# Tuning a minibinder against ISS78_08890

The target was the probable transcriptional regulatory protein ISS78_08890.

Target sequence (possibly a single domain): MSGHSHWSRIKRAKAANDAKRGQQWSKLARRIIVAAKQGGGKADDNLTLRYAIEDAKAANMPNDTINRAVKKGTGELATQSYEEVVYEGYGPGGVAFLVECLTDNRNRTAAEMRKIFEKTGGQLGSAGCVAWMFQKKGSFLVSGEAGGEDALVELAVETGADDVKADGDDFEITCDVGAFSAVKQALADREIQTLSGELAMVPAGTVTVDADNARKVLNLMETLEDQDDVQKVYANFDIPDEVTAELPKQE

Starting minibinder: MTAEELIRRIPDFVRASARRFVERGDFETFREGLKGYLEFFGVYPSEEELDELARRLWEEAAR

A model of the two together, with the target as the first chain:
Amino acid sequence: MSGHSHWSRIKRAKAANDAKRGQQWSKLARRIIVAAKQGGGKADDNLTLRYAIEDAKAANMPNDTINRAVKKGTGELATQSYEEVVYEGYGPGGVAFLVECLTDNRNRTAAEMRKIFEKTGGQLGSAGCVAWMFQKKGSFLVSGEAGGEDALVELAVETGADDVKADGDDFEITCDVGAFSAVKQALADREIQTLSGELAMVPAGTVTVDADNARKVLNLMETLEDQDDVQKVYANFDIPDEVTAELPKQE
Amino acid sequence: MTAEELIRRIPDFVRASARRFVERGDFETFREGLKGYLEFFGVYPSEEELDELARRLWEEAAR
């Protein structure tokens, strides 16, 4: 199972927990503010904003909270100025990490990132040190209960998706950024339930980890995701199925 | 360590990364990425050794 798929399942389980919902909404609000500032407040004319609003609605963010975030982005309401920053490094087992942030204090975030990597046995690197190993793509995790491989392959051909792969009992569809909206719409039109669907940094290849390094890598993922300035964490690890069975069930 | 010895130790995920840069014609970004990878793991080739390694991996990916 790829690290992206494995972490996506963990995040979905954690999102059901009320204790994490407030942080999730705060991060989504930052995404909406930044998207509206960059491309304007009309979702029909601003694809980045449309995706951010759709994700917020899927997370049950109230419409009034969404609307206030849009107004903060357009300048109708006052807000902090958020800066996009990307941190890069290596973690346990030589796994590459790419950390996307939205921060109102770059110096604080830089210090926090250095501390987190050092504490978990990793090392923060220079800008560009691992980004070359990743490519932005659409990634959808589809329940094996929601449809068969043949139906998903037909959808992928129709929409121009890149690949359909089995992922345990489920399937992963990957596509270019330009095809993301079409794949998302086609899944919705066919009422095919997705476990997740997002634009993600997908690695060109992966590092296979043993049980010990898998635990350490997942701990680093969680520690990064718990930091308020962090939006997304990507890593290039792969966990073999037999190693997955040895991991504690974490929630 | 010679470029010949280094090239045998380069993992598949690094080699996979080179192919995308070959397709774009962006040797310099690939070279800098390779340098960062080697330095992180404690390998410090000369600029000439790095150039040779990067070119050999590039040519391999181009075939």

Every structure and binding outcome here came from computation, with nothing measured in an experiment.

## 1. Val14Ala + Arg20Phe

The first mutant changed two residues on the binder's second helix. Neither had assignable contacts, because the starting design could not be placed reliably on the target. The mutant was a poorer predicted binder and was dropped. Its placement was also uncertain, leaving no contacts to explain the loss.

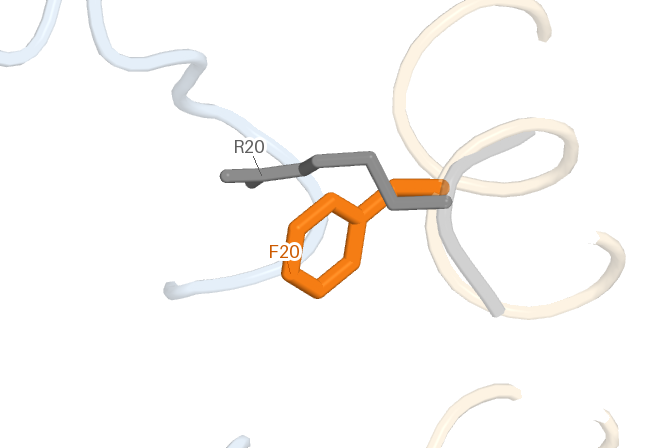
Arg20Phe, with the old binder overlaid on the new pose, the old side chain gray and the new one orange; target residues, blue in close-ups, are too distant to appear. In every panel, a dashed line is a polar contact in that particular model; the text counts only contacts that most of the models share.

## 2. Phe13Val + Ala16Val

On the same helix, valine replaced both a large aromatic residue and a small alanine, neither with a known target partner. The pair was predicted to be neutral. No dependable binding mode emerged, and the starting design remained the current lead.

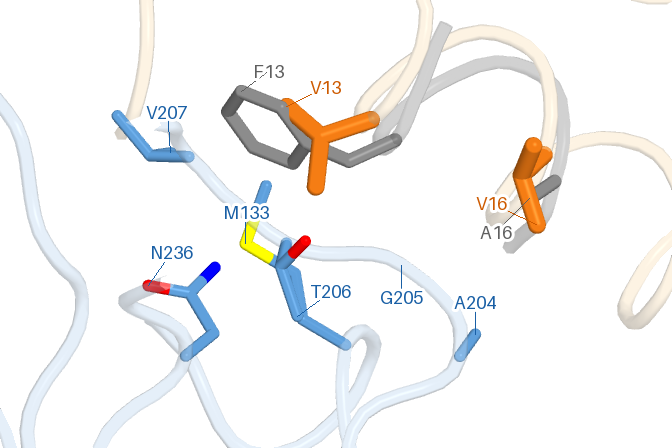
Phe13Val + Ala16Val, shown with target Met133, Ala204 to Val207 and Asn236.

## 3. Phe13Met + Phe21Met

Two phenylalanines on helix 2, still without defined contacts, became methionines. This mutant scored far above the starting design and became the current lead.

The binder now had a clear site. Its Met13 lay against target Met133, Gly205, Thr206 and Val207, while its Met21 met target Trp132. Methionine is hydrophobic but flexible, so it may have fitted where a rigid ring could not, though this mutant did not show which position mattered.

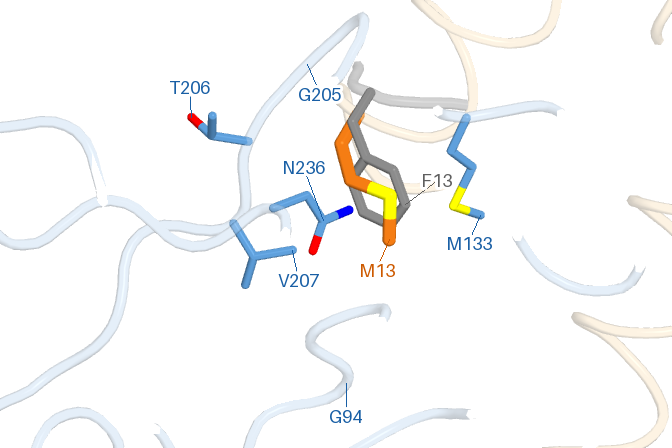
Phe13Met among target Gly94, Met133, Gly205 to Val207 and Asn236.

## 4. Leu34Ala + Gly36Ala

On binder helix 3, Leu34 only grazed target Trp132, and Gly36 brushed target Tyr90 and Cys129. Changing both to alanine brought a large predicted loss, and the mutant was discarded.

It no longer docked convincingly. Such faint contacts hardly explained that; shortening Leu34 may have loosened the binder's own core, but the two mutations were not separated.

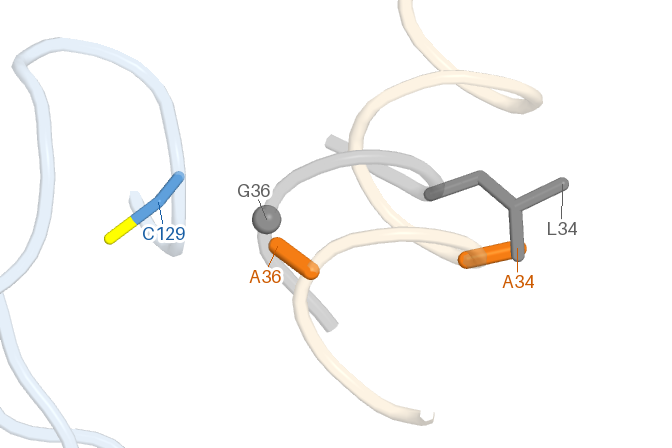
Leu34Ala + Gly36Ala, with target Cys129.

## 5. Ala16Leu + Tyr37Phe

Binder Ala16 rested on target Ala204, and binder Tyr37, on helix 3, on target Tyr90. Enlarging the first and removing the second's hydroxyl left predicted binding essentially unchanged, so neither mutation was kept.

Leu16 reached target Gly205 as well as Ala204, and Phe37 stayed against Tyr90. Position 16 apparently had room to spare, and the hydroxyl at 37 seemed dispensable.

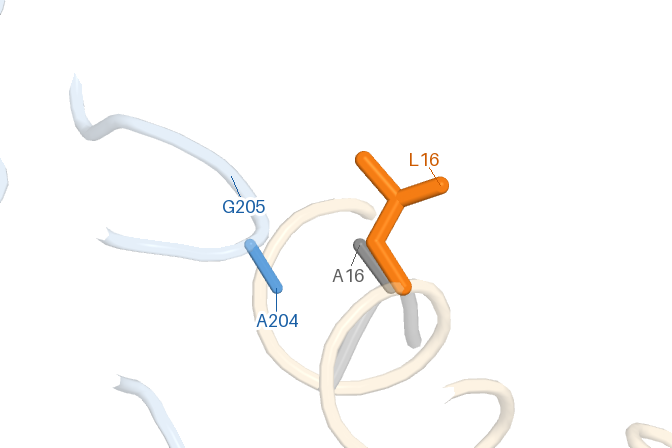
Ala16Leu beside target Ala204 and Gly205.

## 6. Arg20Trp + Phe41Trp

Tryptophan replaced binder Arg20, which lay along target Phe134, Gln135 and Ala204, and binder Phe41, a helix 3 residue with no consistent partner. The result was a far better predicted binder, and both mutations were carried forward.

Trp20 kept the arginine's partners and added target Val202 and Pro203. Trp41 reached target Gly94, as did the binder's neighbouring Phe40. Broad indole rings plausibly suited both the nonpolar valine and proline surface and the backbone that glycine leaves exposed. Neither tryptophan could be credited alone.

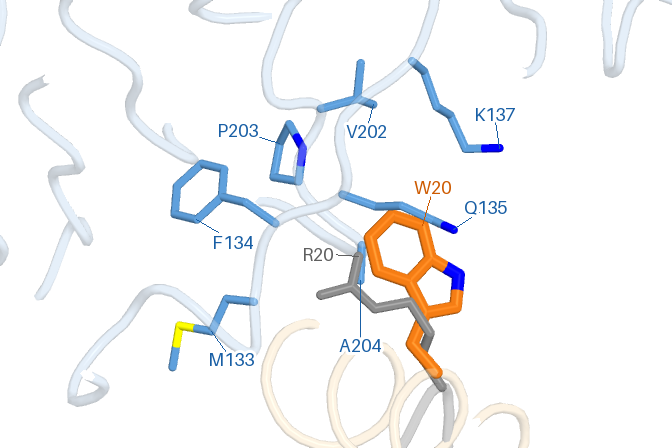
Arg20Trp with target Met133 to Gln135, Lys137 and Val202 to Ala204.

## 7. Met21Phe

Binder Met21, which leaned on target Trp132, reverted to phenylalanine. The mutation was predicted to weaken binding sharply, and methionine stayed.

The mutant lost its well-defined position on the target. This suggested that a flexible chain fitted against Trp132 better than a stiff ring, and that Met21 had contributed to the gain in mutant 3.

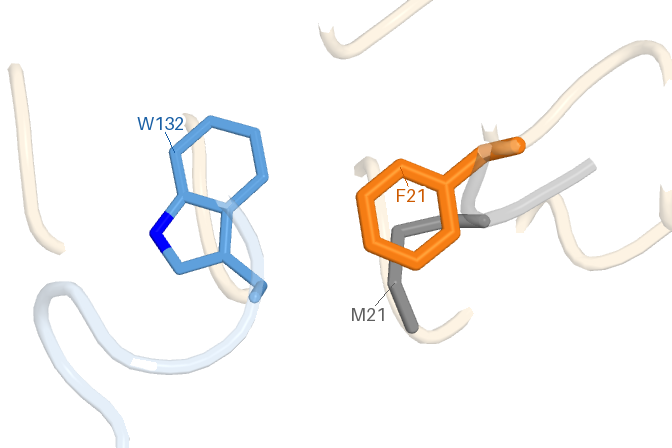
Met21Phe next to target Trp132.

## 8. Ala16Asn + Phe40Leu

Binder Ala16 touched target Ala204, while binder Phe40 spanned target Tyr90, Gly94 and Gln123. With asparagine and leucine in their places, the mutant scored far below the current lead and was set aside.

No trustworthy docked structure remained. A polar amide may have been ill suited to Ala204, or leucine may have failed to cover the surface under the ring, or both.

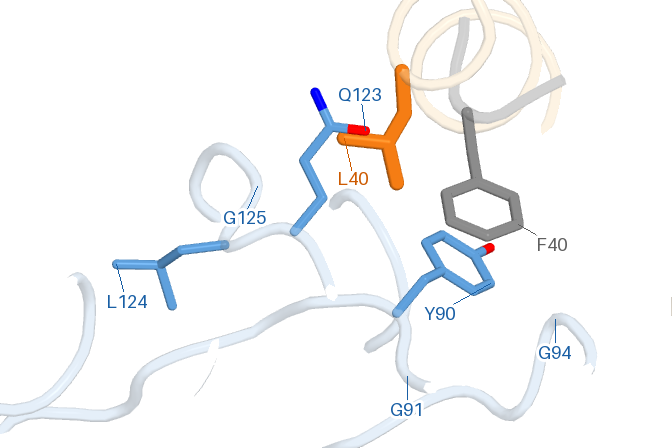
Phe40Leu with target Tyr90, Gly91, Gly94 and Gln123 to Gly125.

## 9. Gly36Ser

In the current lead, Gly36 made only glancing contact with target Tyr90. Serine here was predicted to be beneficial, and the mutant took over as the current lead.

Ser36 settled against target Cys129. The small side chain probably filled a gap, and replacing glycine may also have steadied helix 3.

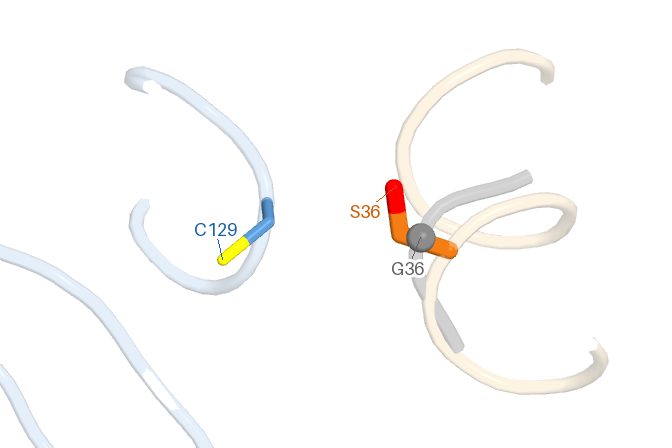
Gly36Ser beside target Cys129.

## 10. Ser17His + Phe40Leu

Ser17, on binder helix 2, nestled against target Trp132 and Met133, and binder Phe40 still covered target Tyr90, Gly94 and Gln123. Mutating them to histidine and leucine was predicted to be strongly deleterious, so the current lead stood.

The binding mode again became uncertain. Histidine may have been too bulky for the serine's space. Phe40Leu had now featured in two large losses, which made it suspect, although it was never tested alone.

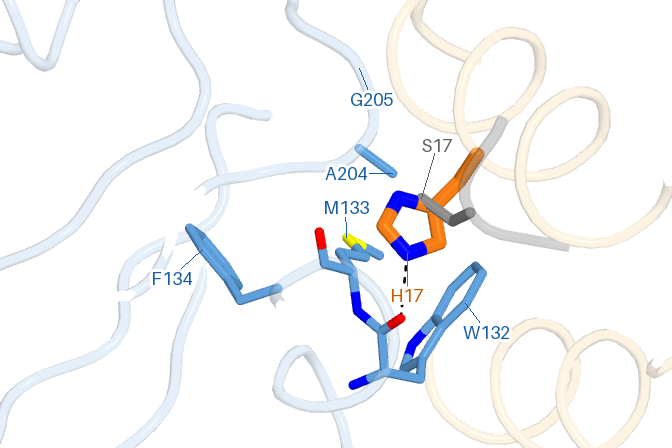
Ser17His with target Trp132 to Phe134, Ala204 and Gly205.

## 11. Trp20Tyr + Ser36Phe

Binder Trp20 stretched across target Phe134, Gln135, Lys137 and Val202 to Ala204, while binder Ser36 touched target Cys129. The tyrosine and phenylalanine mutant scored about level with the current lead and was not adopted.

Tyr20 lost target Lys137, gained Met133 and traded packing against Val202 for a hydrogen bond to its backbone. Phe36 spread over target Tyr90, Gln123 to Gly125, Cys129 and Val130. That wider footprint brought no net predicted gain: both mutations may have been neutral, or one may have offset the other.

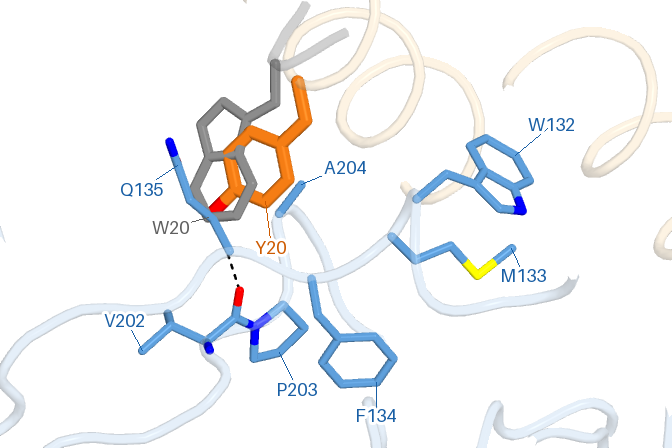
Trp20Tyr with target Trp132 to Gln135 and Val202 to Ala204.

## 12. Ser17Thr

This mutation added a methyl group to binder Ser17, where it met target Trp132 and Met133. A predicted loss followed, and serine was retained.

Thr17 held on to Trp132 but no longer touched Met133. The site was probably too tight for a branched side chain, consistent with the histidine result.

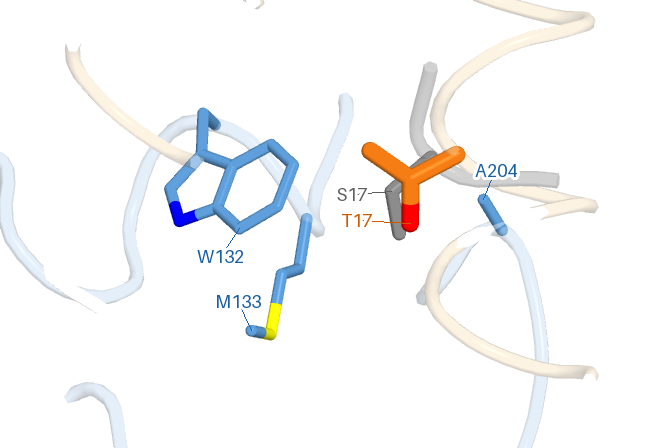
Ser17Thr near target Trp132, Met133 and Ala204.

## 13. Met13Phe + Ser17Thr

The same mutation beside target Trp132 and Met133 was paired with a change at binder Met13, which contacted target Met133 and Gly205 to Val207. The pair scored below the current lead and went no further.

Phe13 kept all of methionine's partners, whereas Thr17 again lost Met133. Threonine alone had caused a comparable loss, making it the likelier cause.

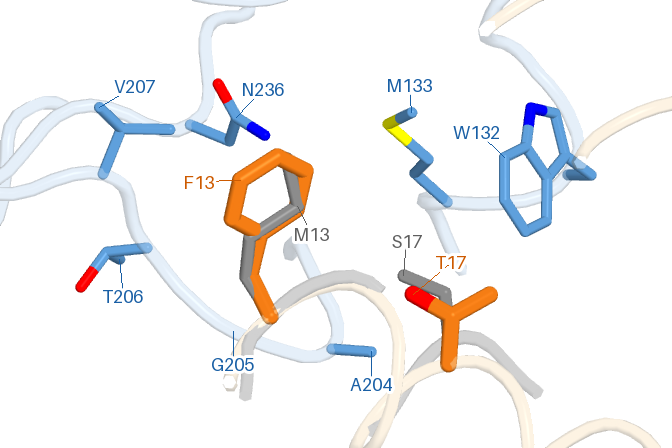
Met13Phe + Ser17Thr with target Trp132, Met133, Ala204 to Val207 and Asn236.

## 14. Met13Phe

Next, binder Met13 alone was changed, at its site against target Met133 and the Gly205 to Val207 loop. Phenylalanine was predicted to be neutral, and the current lead kept methionine.

The ring touched the same residues, so this patch seemed to accept either large hydrophobic side chain. That pointed to Phe21Met as the main source of the gain in mutant 3.

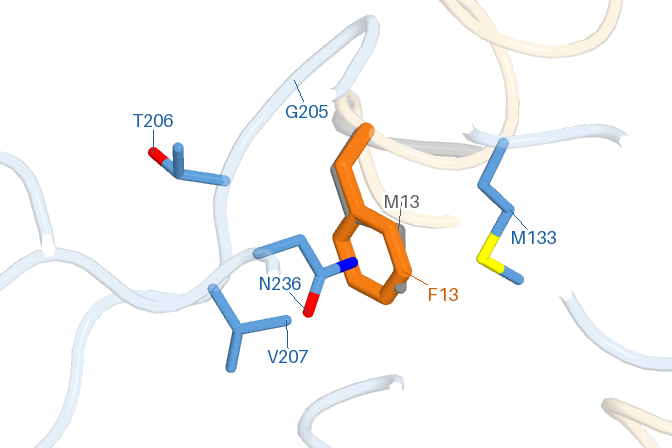
Met13Phe with target Met133, Gly205 to Val207 and Asn236.

## 15. Met21Phe

Phenylalanine again replaced binder Met21 opposite target Trp132, this time with Ser36 present in the binder. The mutant was a far poorer predicted binder and was rejected.

Here the complex could still be modelled. Phe21 touched Trp132, as did binder Val14, and binder Trp41 reached target Tyr90. However, binder Trp20 lost target Lys137 and Val202, and binder Phe40 lost target Gly94. The ring seemed to shift the whole binder, at a cost to packing on both interface helices.

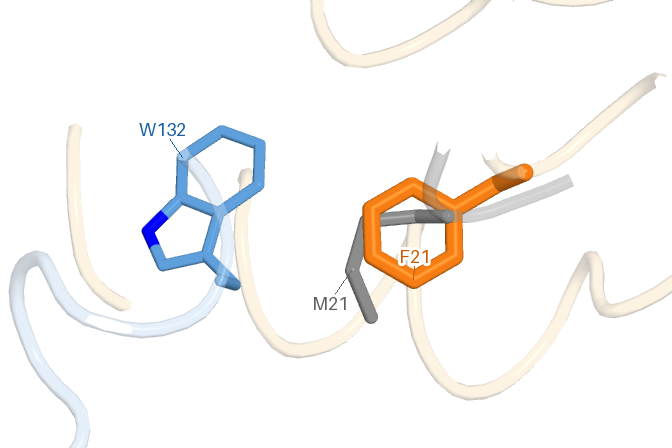
Met21Phe in the Ser36 binder, with target Trp132.

## The final design

Mutant 9 was the best overall, with a confidently modelled interface and far better predicted binding than the start. It carried Phe13Met + Arg20Trp + Phe21Met + Gly36Ser + Phe41Trp.

Final sequence: MTAEELIRRIPDMVRASARWMVERGDFETFREGLKSYLEFWGVYPSEEELDELARRLWEEAAR

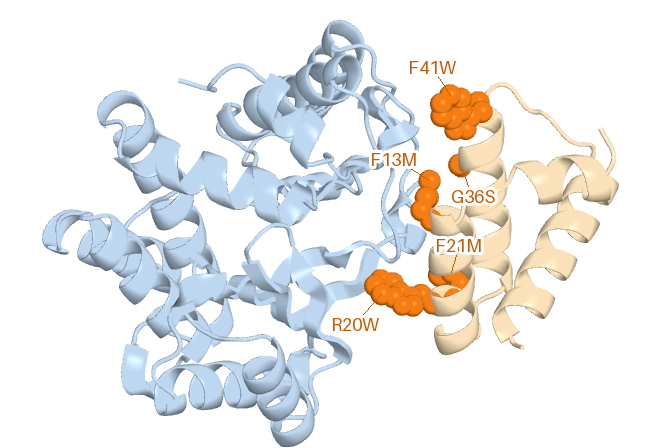
The final complex, with the target pale blue, the binder pale orange and side chains that differ from the start as orange spheres.

## What this target wants from a binder

The predictions favored a largely hydrophobic face built from two helices. On binder helix 2, the clearest preferences were a flexible Met21 against target Trp132 and a small Ser17 against target Trp132 and Met133. Position 13 accepted methionine or phenylalanine by the target's Gly205 to Val207 loop. At position 20, a broad aromatic bridged target Phe134 and Pro203, though it was only tested alongside other mutations. Binder Arg24, never varied, hydrogen-bonded to the backbone of target Phe134.

On helix 3, the predictions favored serine over glycine at position 36, beside target Cys129. Aromatics at binder positions 37, 40 and 41 covered the patch around target Tyr90 and Gly94, while the binder's untested Phe30 also met target Trp132.

The clearest things to avoid were phenylalanine at 21 and enlarging Ser17. Phe40Leu, Ala16Asn and Leu34Ala + Gly36Ala also warranted caution, although their predicted losses came only from double mutants.